Tuning a nanobody against a SET domain-containing protein

The target was a SET domain-containing protein from Spirurina, possibly a single domain of the full protein. Its binding site consisted mostly of loops, with a hydrophobic center and charged residues around the rim.

Target sequence: MFVVNDREVREDHKTRALQTLPAFFEIKASKIPKAGLGVFAKIDIPVGLVFGPYQGILLCDSKKADQHGYSWEIRIAGKPSQFVDGSDPRYSNWMRYINSSRFEKEQNLIAFQYNGSVYYRVFRPISEGIELLVWYGNKYGESLGVLCASQRTKRPSIPIEKNPFIF

Starting nanobody: EVQLAESGGGLVEPGGSLRLSCAASGRTSGINFMGWGRQAPGKQRELVATIDNDGSAGYVDSVKGRFTISRDNAKNTVYLQMNSLKPEDTAVYYCNAISFLSENEVSKSWGQGTQVTVSS

The predicted pose of the binder on its target:
């Protein structure tokens, strides 16, 4: 139901992605080894909260998008797939700092596509101090043959949501 | 200002059930989410279940399938039905209310807590 907006960007340069971070999150070293920065809750975060859209550069070339691990595939009926690539923080938002979960048990966000954009939804309560970790839904992952527990290194296509507020 | 009053805690044997209630009073019209957290001795408080105004609920893995959160909007009351209780569920349970006012501002309230003890 509730979509949290990005903070307004006051300067459009190298800190854009950081400037968009809502006040109740913080960015610091991820608990995932070798993952760099991650996003952590500064307050308790309830189920049903939505963030988005994931912002980045729109690409049509999957080879460029796949090189960085910051891209989501956007499926549009009757058109070739496009990719939203958050690798450049000057052209992305804070969601680029949210790491993918390695295992189902640590996941607290589900990625979904709505109206040509990618959004994240909280599906497990997130206590203060816990890192935000995202993946696609288990049904979709299982239909693709992806093992959610061991190999979450690339962001696959995500399902198109007809109504993202019915989960 | 929102005031939260919890009730329904107590002593129960493993495998038993309890139902917690939380009544909200005061400026309740702005509450978007309600929930339950718990704090076991020597541990940090953890959020265990939340529910929004539309009834969408979610749970942490340790209680999923055993606990059910529900809401009575007419009474401004949220419930936590706890089944198949385990000694690990022993904690003070706190009711929680949260309003996301903007990307810069959140209003949150916690109740005083109700003790749940699961002991054989």
């Amino acid at each position: 139901m509730f979509v949290v907006n990005d903070r307004e960007v006051r300067e459009d340069h190298k800190t854009r992605a950081l400037q968009t971070l809502p006040a109740f999150f913080e960015i610091k070293a991820s608990k995932i080894p070798k993952a760099g920065l991650g996003v952590f809750a500064k307050i308790d975060i309830p189920v049903g909260l939505v963030f988005g859209p994931y912002q980045g550069i729109l690409l049509c070339d999957s080879k460029k998008a796949d090189q960085h691990g910051y891209s989501w595939e956007i499926r549009i009926a009757g058109k070739p797939s496009q990719f939203v690539d958050g690798s450049d923080p000057r052209y992305s938002n804070w969601m680029r700092y949210i790491n993918s979960s390695r295992f189902e048990k640590e996941q607290n966000l589900i990625a979904f596509q709505y109206n040509g954009s990618v959004y994240y939804r909280v599906f497990r309560p997130i206590s203060e101090g816990i890192e935000l970790l995202v993946w696609y839904g288990n049904k979709y992952g299982e239909s693709l043959g992806v093992l959610c527990a061991s190999q979450r290194t690339k962001r696959p296509s995500i399902p198109i949501e007809k109504n993202p507020f019915i989960f | 200002e929102v005031q939260l009053a919890e009730s329904g805690g107590g002593l129960v044997e493993p495998g038993g059930s309890l139902r917690l209630s939380c009544a909200a009073s005061g400026r309740t019209s702005g509450i978007n989410f309600m929930g339950w957290g718990r704090q076991a001795p020597g541990k940090q408080r953890e959020l265990v279940a939340t529910i929004d105004n539309d009834g969408s609920a979610g749970y942490v893995d340790s209680v999923k399938g055993r606990f059910t959160i529900s809401r009575d909007n007419a009474k401004n009351t949220v419930y936590l039905q706890m089944n198949s209780l385990k000694p690990e569920d022993t904690a003070v349970y706190y009711c929680n209310a949260i309003s996301f006012l903007s990307e810069n501002e959140v209003s949150k309230s916690w109740g005083q807590g109700t003790q749940v003890t699961v002991s054989s």

Residues are numbered sequentially along each chain, not by an antibody scheme. All structures and outcomes came from computer prediction of the interface, and none from experiment.

At the start, the nanobody's Phe33 in CDR1 and Phe100 in CDR3 met over target Pro46 and Leu49. CDR3 also reached the target's Arg7 and Ala23, while the framework lay along its Asp44, Arg124 and Pro125. Each trial altered the parent sequence, meaning the best design up to then, and was compared with it.

1. Asn32Glu + Val106Ile was predicted to bind far worse. In the parent sequence, Asn32 in CDR1 rested against target Phe2, and Val106 in CDR3 against target Ile43. Both replacements were larger and may have crowded those spots, but the variant could not be placed reliably, and neither change could be blamed individually.

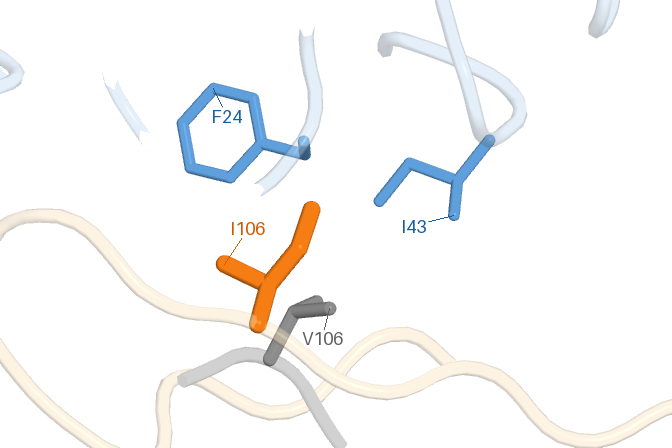
Val106Ile near target Phe24 and Ile43, with the old side chain in gray, the new one in orange and target residues in blue. Each close-up shows one of several predicted models, with close polar atoms joined by dashes; the description keeps to bonds found in a majority of the models.

2. Phe33Ile was computed to be strongly unfavorable. The original ring spanned target Phe2, Pro46 and Leu49, and without it no dependable binding geometry emerged. Isoleucine is also hydrophobic, so this patch probably needed the reach and flat face of the ring.

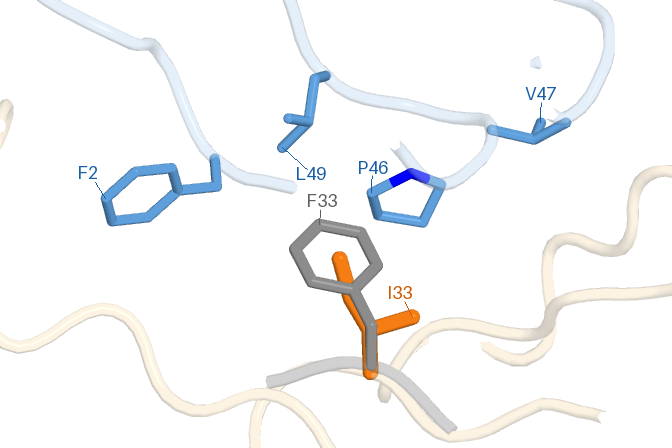
Phe33Ile with target Phe2, Pro46, Val47 and Leu49.

3. Asn32Asp + Glu103Pro was predicted to boost binding. Asp32 stayed against target Phe2. In CDR3, Pro103 kept the glutamate's contacts with target Asn5, Asp6, Arg7 and Pro22, and its main-chain hydrogen bond with Ala23, while binder Lys108 gained contact with target Ile43. Proline may have steadied the loop in its bound shape, although this trial did not separate the changes. Both were carried forward.

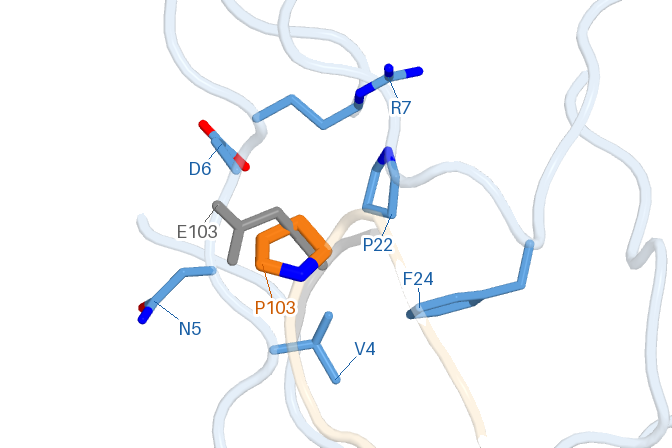
Glu103Pro with target Val4, Asn5, Asp6, Arg7, Pro22 and Phe24.

4. With Phe33Leu + Tyr59Ala, predicted binding was much weaker. Tyr59 in CDR2 had only grazed target Arg124 and Pro125, whereas Phe33 had covered part of the hydrophobic center. The new complex was too uncertain to interpret, but trial 2 made the loss of the Phe33 ring the likelier cause.

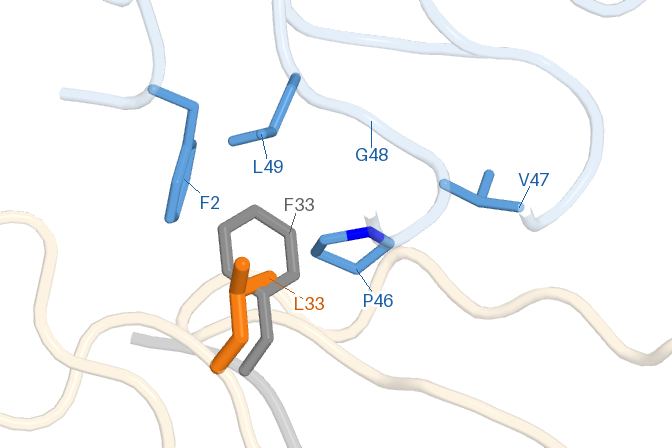
Phe33Leu with target Phe2, Pro46, Val47, Gly48 and Leu49.

5. Ala57Thr + Asn104Gly was expected to hurt badly. Ala57 in CDR2 had scarcely reached target Val47, while Asn104 in CDR3 had lain against target Arg7 and hydrogen-bonded to it. The variant had no trustworthy placement. Glycine removed the amide and may have loosened the loop, though the threonine could also have contributed.

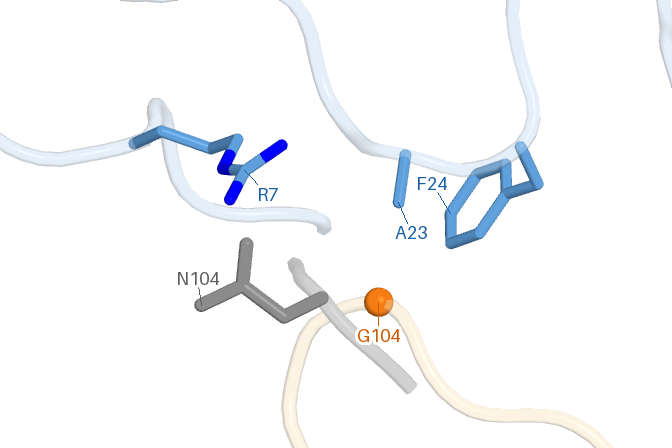
Asn104Gly with target Arg7, Ala23 and Phe24.

6. Tyr59Ala alone was computed to be favorable and joined the parent sequence. Where tyrosine had brushed target Arg124 and Pro125, alanine brushed only Pro125. The binder also lost Leu47's backbone hydrogen bond to target Ser127, Val60's contact with Pro125 and Asp61's salt bridge with Arg124. Those losses did not explain the gain, but the result pointed again to Phe33Leu as the problem in trial 4.

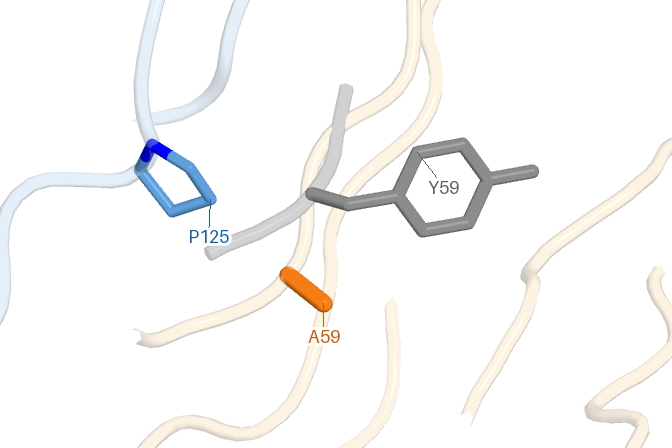
Tyr59Ala beside target Pro125.

7. Pro103Glu was predicted to diminish binding sharply. The restored glutamate kept the main-chain bond with target Ala23 and contact with Arg7, but let go of Asn5, Asp6 and Pro22. Binder Asp61 regained its salt bridge, without rescuing the design. This reversal isolated the value of proline over glutamate, perhaps because a long, flexible acid sat poorly beside target Asp6.

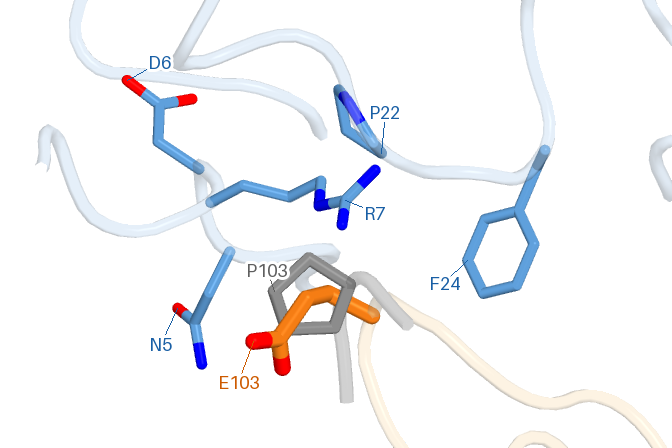
Pro103Glu with target Asn5, Asp6, Arg7, Pro22 and Phe24.

8. Phe33Trp left predicted binding far weaker. Tryptophan still met target Phe2, Pro46 and Leu49 and added a hydrogen bond to the Val47 backbone. However, it lost the contact that Phe33 by then made with target Gly48, and binder Asp32 came away from Phe2. The larger ring may have disturbed a close fit, so being aromatic was apparently not enough.

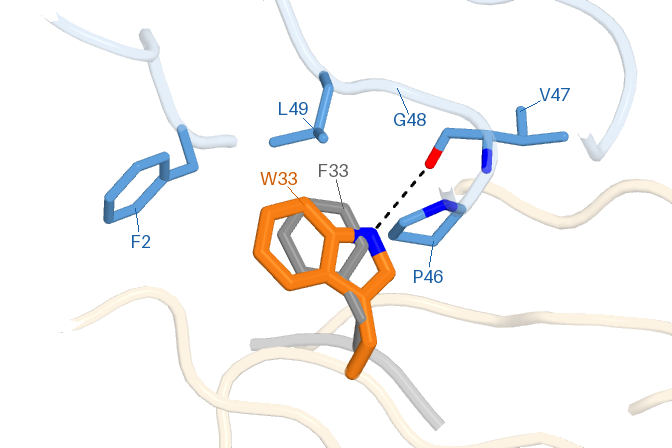
Phe33Trp with target Phe2, Pro46, Val47, Gly48 and Leu49.

9. Ala59Met + Pro103Asn was computed to be highly unfavorable. Methionine, like alanine, only skimmed target Pro125, but Asn103 held none of proline's contacts consistently, including the bond with target Ala23. Binder Phe33 lost target Gly48 and Phe100 lost Ile43, although the binder's Leu47, Asp61 and Ile98 gained contacts. Release of this part of CDR3 seemed the likelier cause, but the methionine was not tested separately.

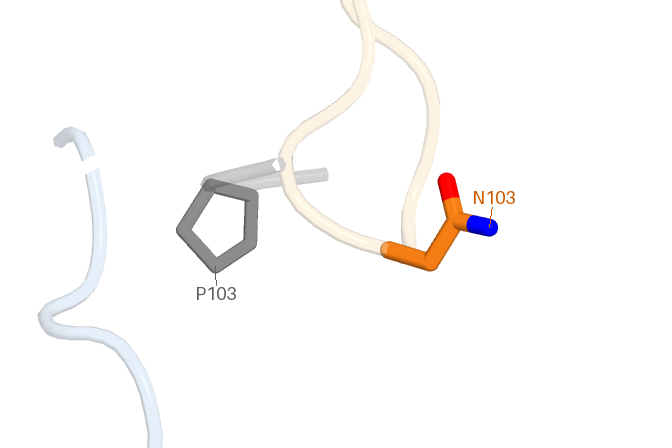
Pro103Asn, with the old binder overlaid on the new pose and no target residue near enough to draw.

10. Asp32Gln + Asn104Arg was predicted to bind much worse. Asp32 had leaned on target Phe2 and Asn104 had bonded to target Arg7, but the new contacts could not be established. An arginine facing Arg7 would bring positive charges together, a plausible penalty that could not be separated from the effect of glutamine.

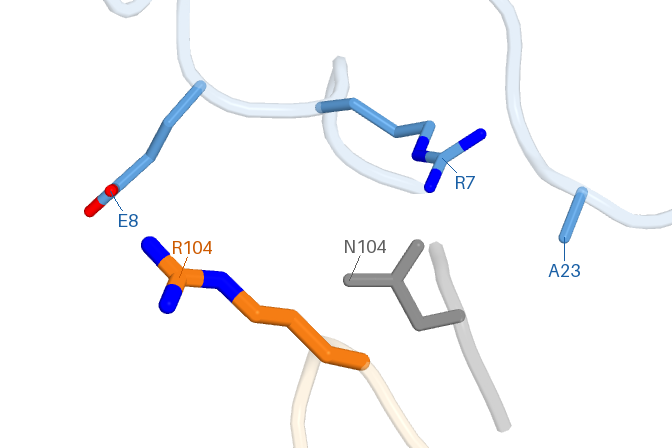
Asn104Arg, superimposed on the earlier design's pose, with target Arg7, Glu8 and Ala23.

11. Phe100Asn was expected to hurt severely. In the parent sequence, this ring nestled among target Phe2, Val4, Phe24, Ile43, Pro46 and Leu49, and its replacement yielded no credible complex. A small polar amide presumably could not fill that hydrophobic hollow or repay the cost of shedding its water.

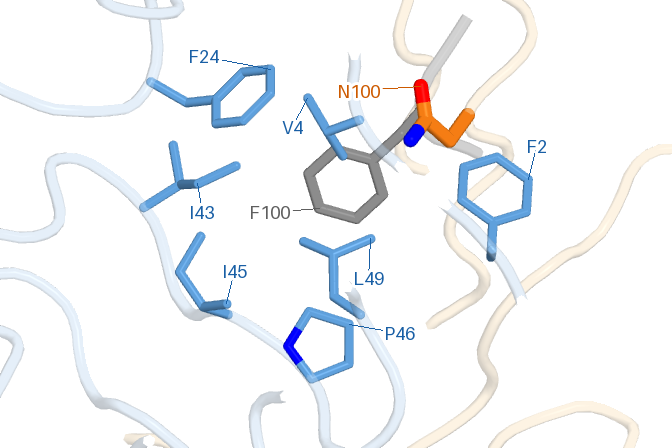
Phe100Asn, superimposed on the earlier design's pose, with target Phe2, Val4, Phe24, Ile43, Ile45, Pro46 and Leu49.

12. For Pro103Leu + Val106Asp, predicted binding was far weaker. Pro103 had fitted against the target loops around Arg7 and Pro22, and Val106 against target Phe24 and Ile43. The variant's position on the target remained unresolved. Leucine gave up proline's compact ring and aspartate brought charge to a nonpolar surface, so either could have been responsible.

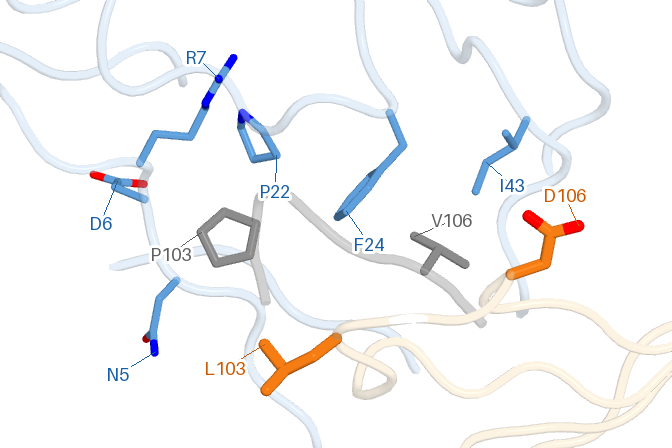
Pro103Leu + Val106Asp, superimposed on the earlier design's pose, with target Asn5, Asp6, Arg7, Pro22, Phe24 and Ile43.

13. Asp54Thr + Ser56Trp was computed to be roughly neutral and was not kept. In CDR2, position 54 traded a glancing contact with target Met1 for equally faint ones with Phe2 and Phe165. Ser56 had hardly met target Val47, whereas tryptophan spread over Val47, Gly48, Arg121, Phe123 and Phe167. Binder Phe100 gained target Ile45 but lost Phe2. The broader footprint brought no net benefit, for reasons the contacts did not reveal.

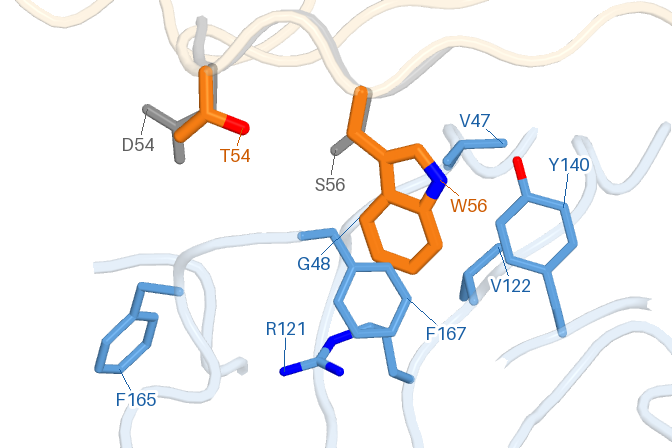
Asp54Thr + Ser56Trp with target Val47, Gly48, Arg121, Val122, Tyr140, Phe165 and Phe167.

14. Ser102Asp + Pro103Ala left predicted binding about the same, and the parent sequence stood. Position 102 in CDR3 grazed target Phe24 before and after. Ala103 lost target Asn5 and Asp6 but retained Arg7, Pro22 and the main-chain bond with Ala23. Unless the aspartate masked a loss, a small nonpolar side chain at 103 may have mattered more than proline's rigidity.

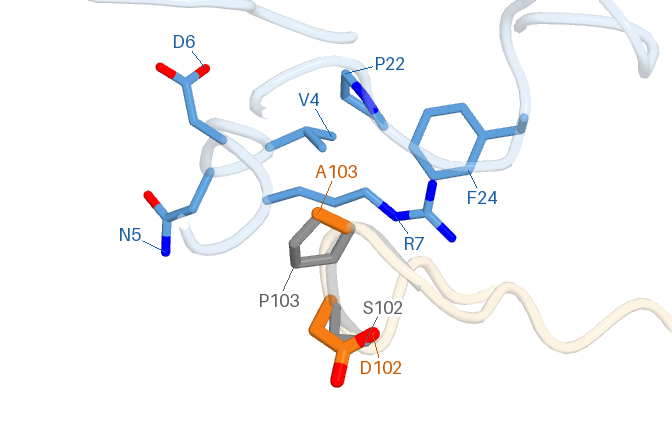
Ser102Asp + Pro103Ala with target Val4, Asn5, Asp6, Arg7, Pro22 and Phe24.

15. Val106Ala was predicted to diminish binding. Valine had reached both Phe24 and Ile43 of the target, while alanine reached only Phe24, probably leaving the hydrophobic edge less well covered. Binder Leu47, Val60 and Asp61 recovered the contacts lost in trial 6, and Lys64 no longer sat near the like charge of target Arg124, yet this did not compensate.

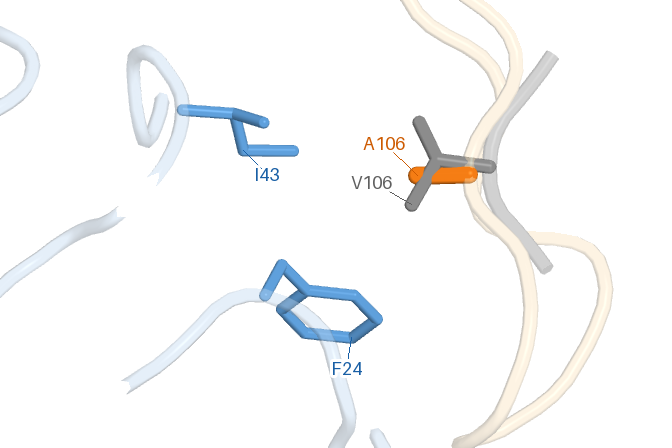
Val106Ala with target Phe24 and Ile43.

16. Asp32Asn + Ser56Asn was expected to help, and both changes were kept. Back as asparagine, position 32 touched target Phe2 only lightly. Position 56 went from a faint contact with target Val47 to resting against Phe167. An amide can lie against an aromatic ring, which may have contributed, but so may the removal of the charge at 32.

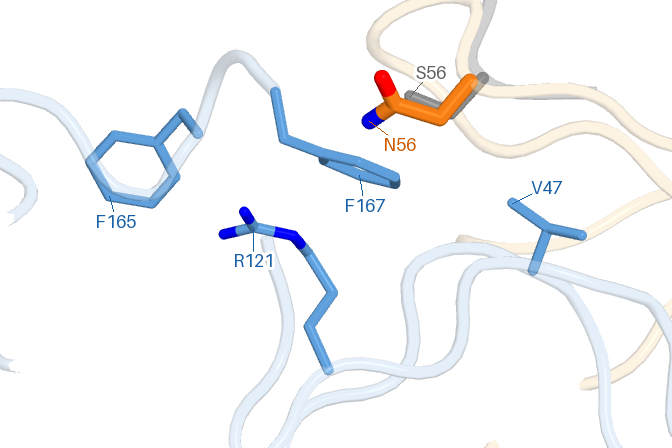
Ser56Asn with target Val47, Arg121, Phe165 and Phe167.

The best design overall came from trial 16 and differed from the start by Ser56Asn + Tyr59Ala + Glu103Pro. It was predicted to bind far better than the starting nanobody, and its interface was modelled with confidence.

Final nanobody: EVQLAESGGGLVEPGGSLRLSCAASGRTSGINFMGWGRQAPGKQRELVATIDNDGNAGAVDSVKGRFTISRDNAKNTVYLQMNSLKPEDTAVYYCNAISFLSPNEVSKSWGQGTQVTVSS

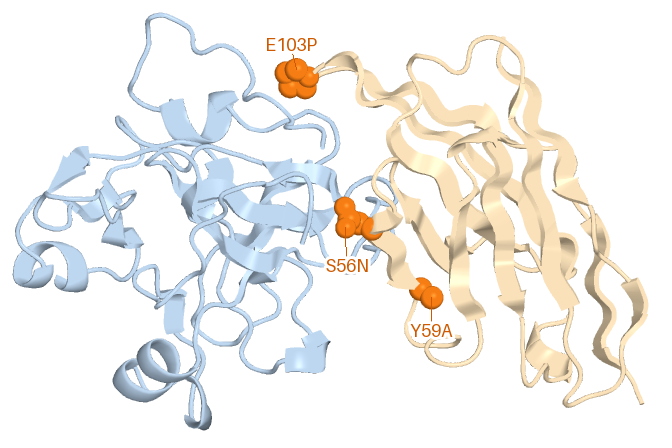
The whole final complex, with the target in pale blue, the binder in pale orange and side chains that differ from the start as orange spheres.

So what did this target want from a binder? The predictions favored phenylalanines at binder positions 33 and 100, covering the hydrophobic center around target Phe2, Pro46 and Leu49, with valine at 106 extending that cover over Phe24 and Ile43. At 103 they favored proline, or possibly alanine, holding the main-chain bond with target Ala23. The best design also kept Asn104 bonded to target Arg7 and placed Asn56 against target Phe167, though neither was tested alone. At 59, a small alanine was preferred to tyrosine.

The predictions argued against aliphatic or oversized side chains at 33, a small polar one at 100, glutamate at 103 and trimming 106 to alanine. Less certainly, paired changes warned against asparagine or leucine at 103, glycine or arginine at 104, isoleucine or aspartate at 106, and longer side chains at 32. Extra contacts on the rim near target Arg124 did not make up for a poorer fit in CDR3.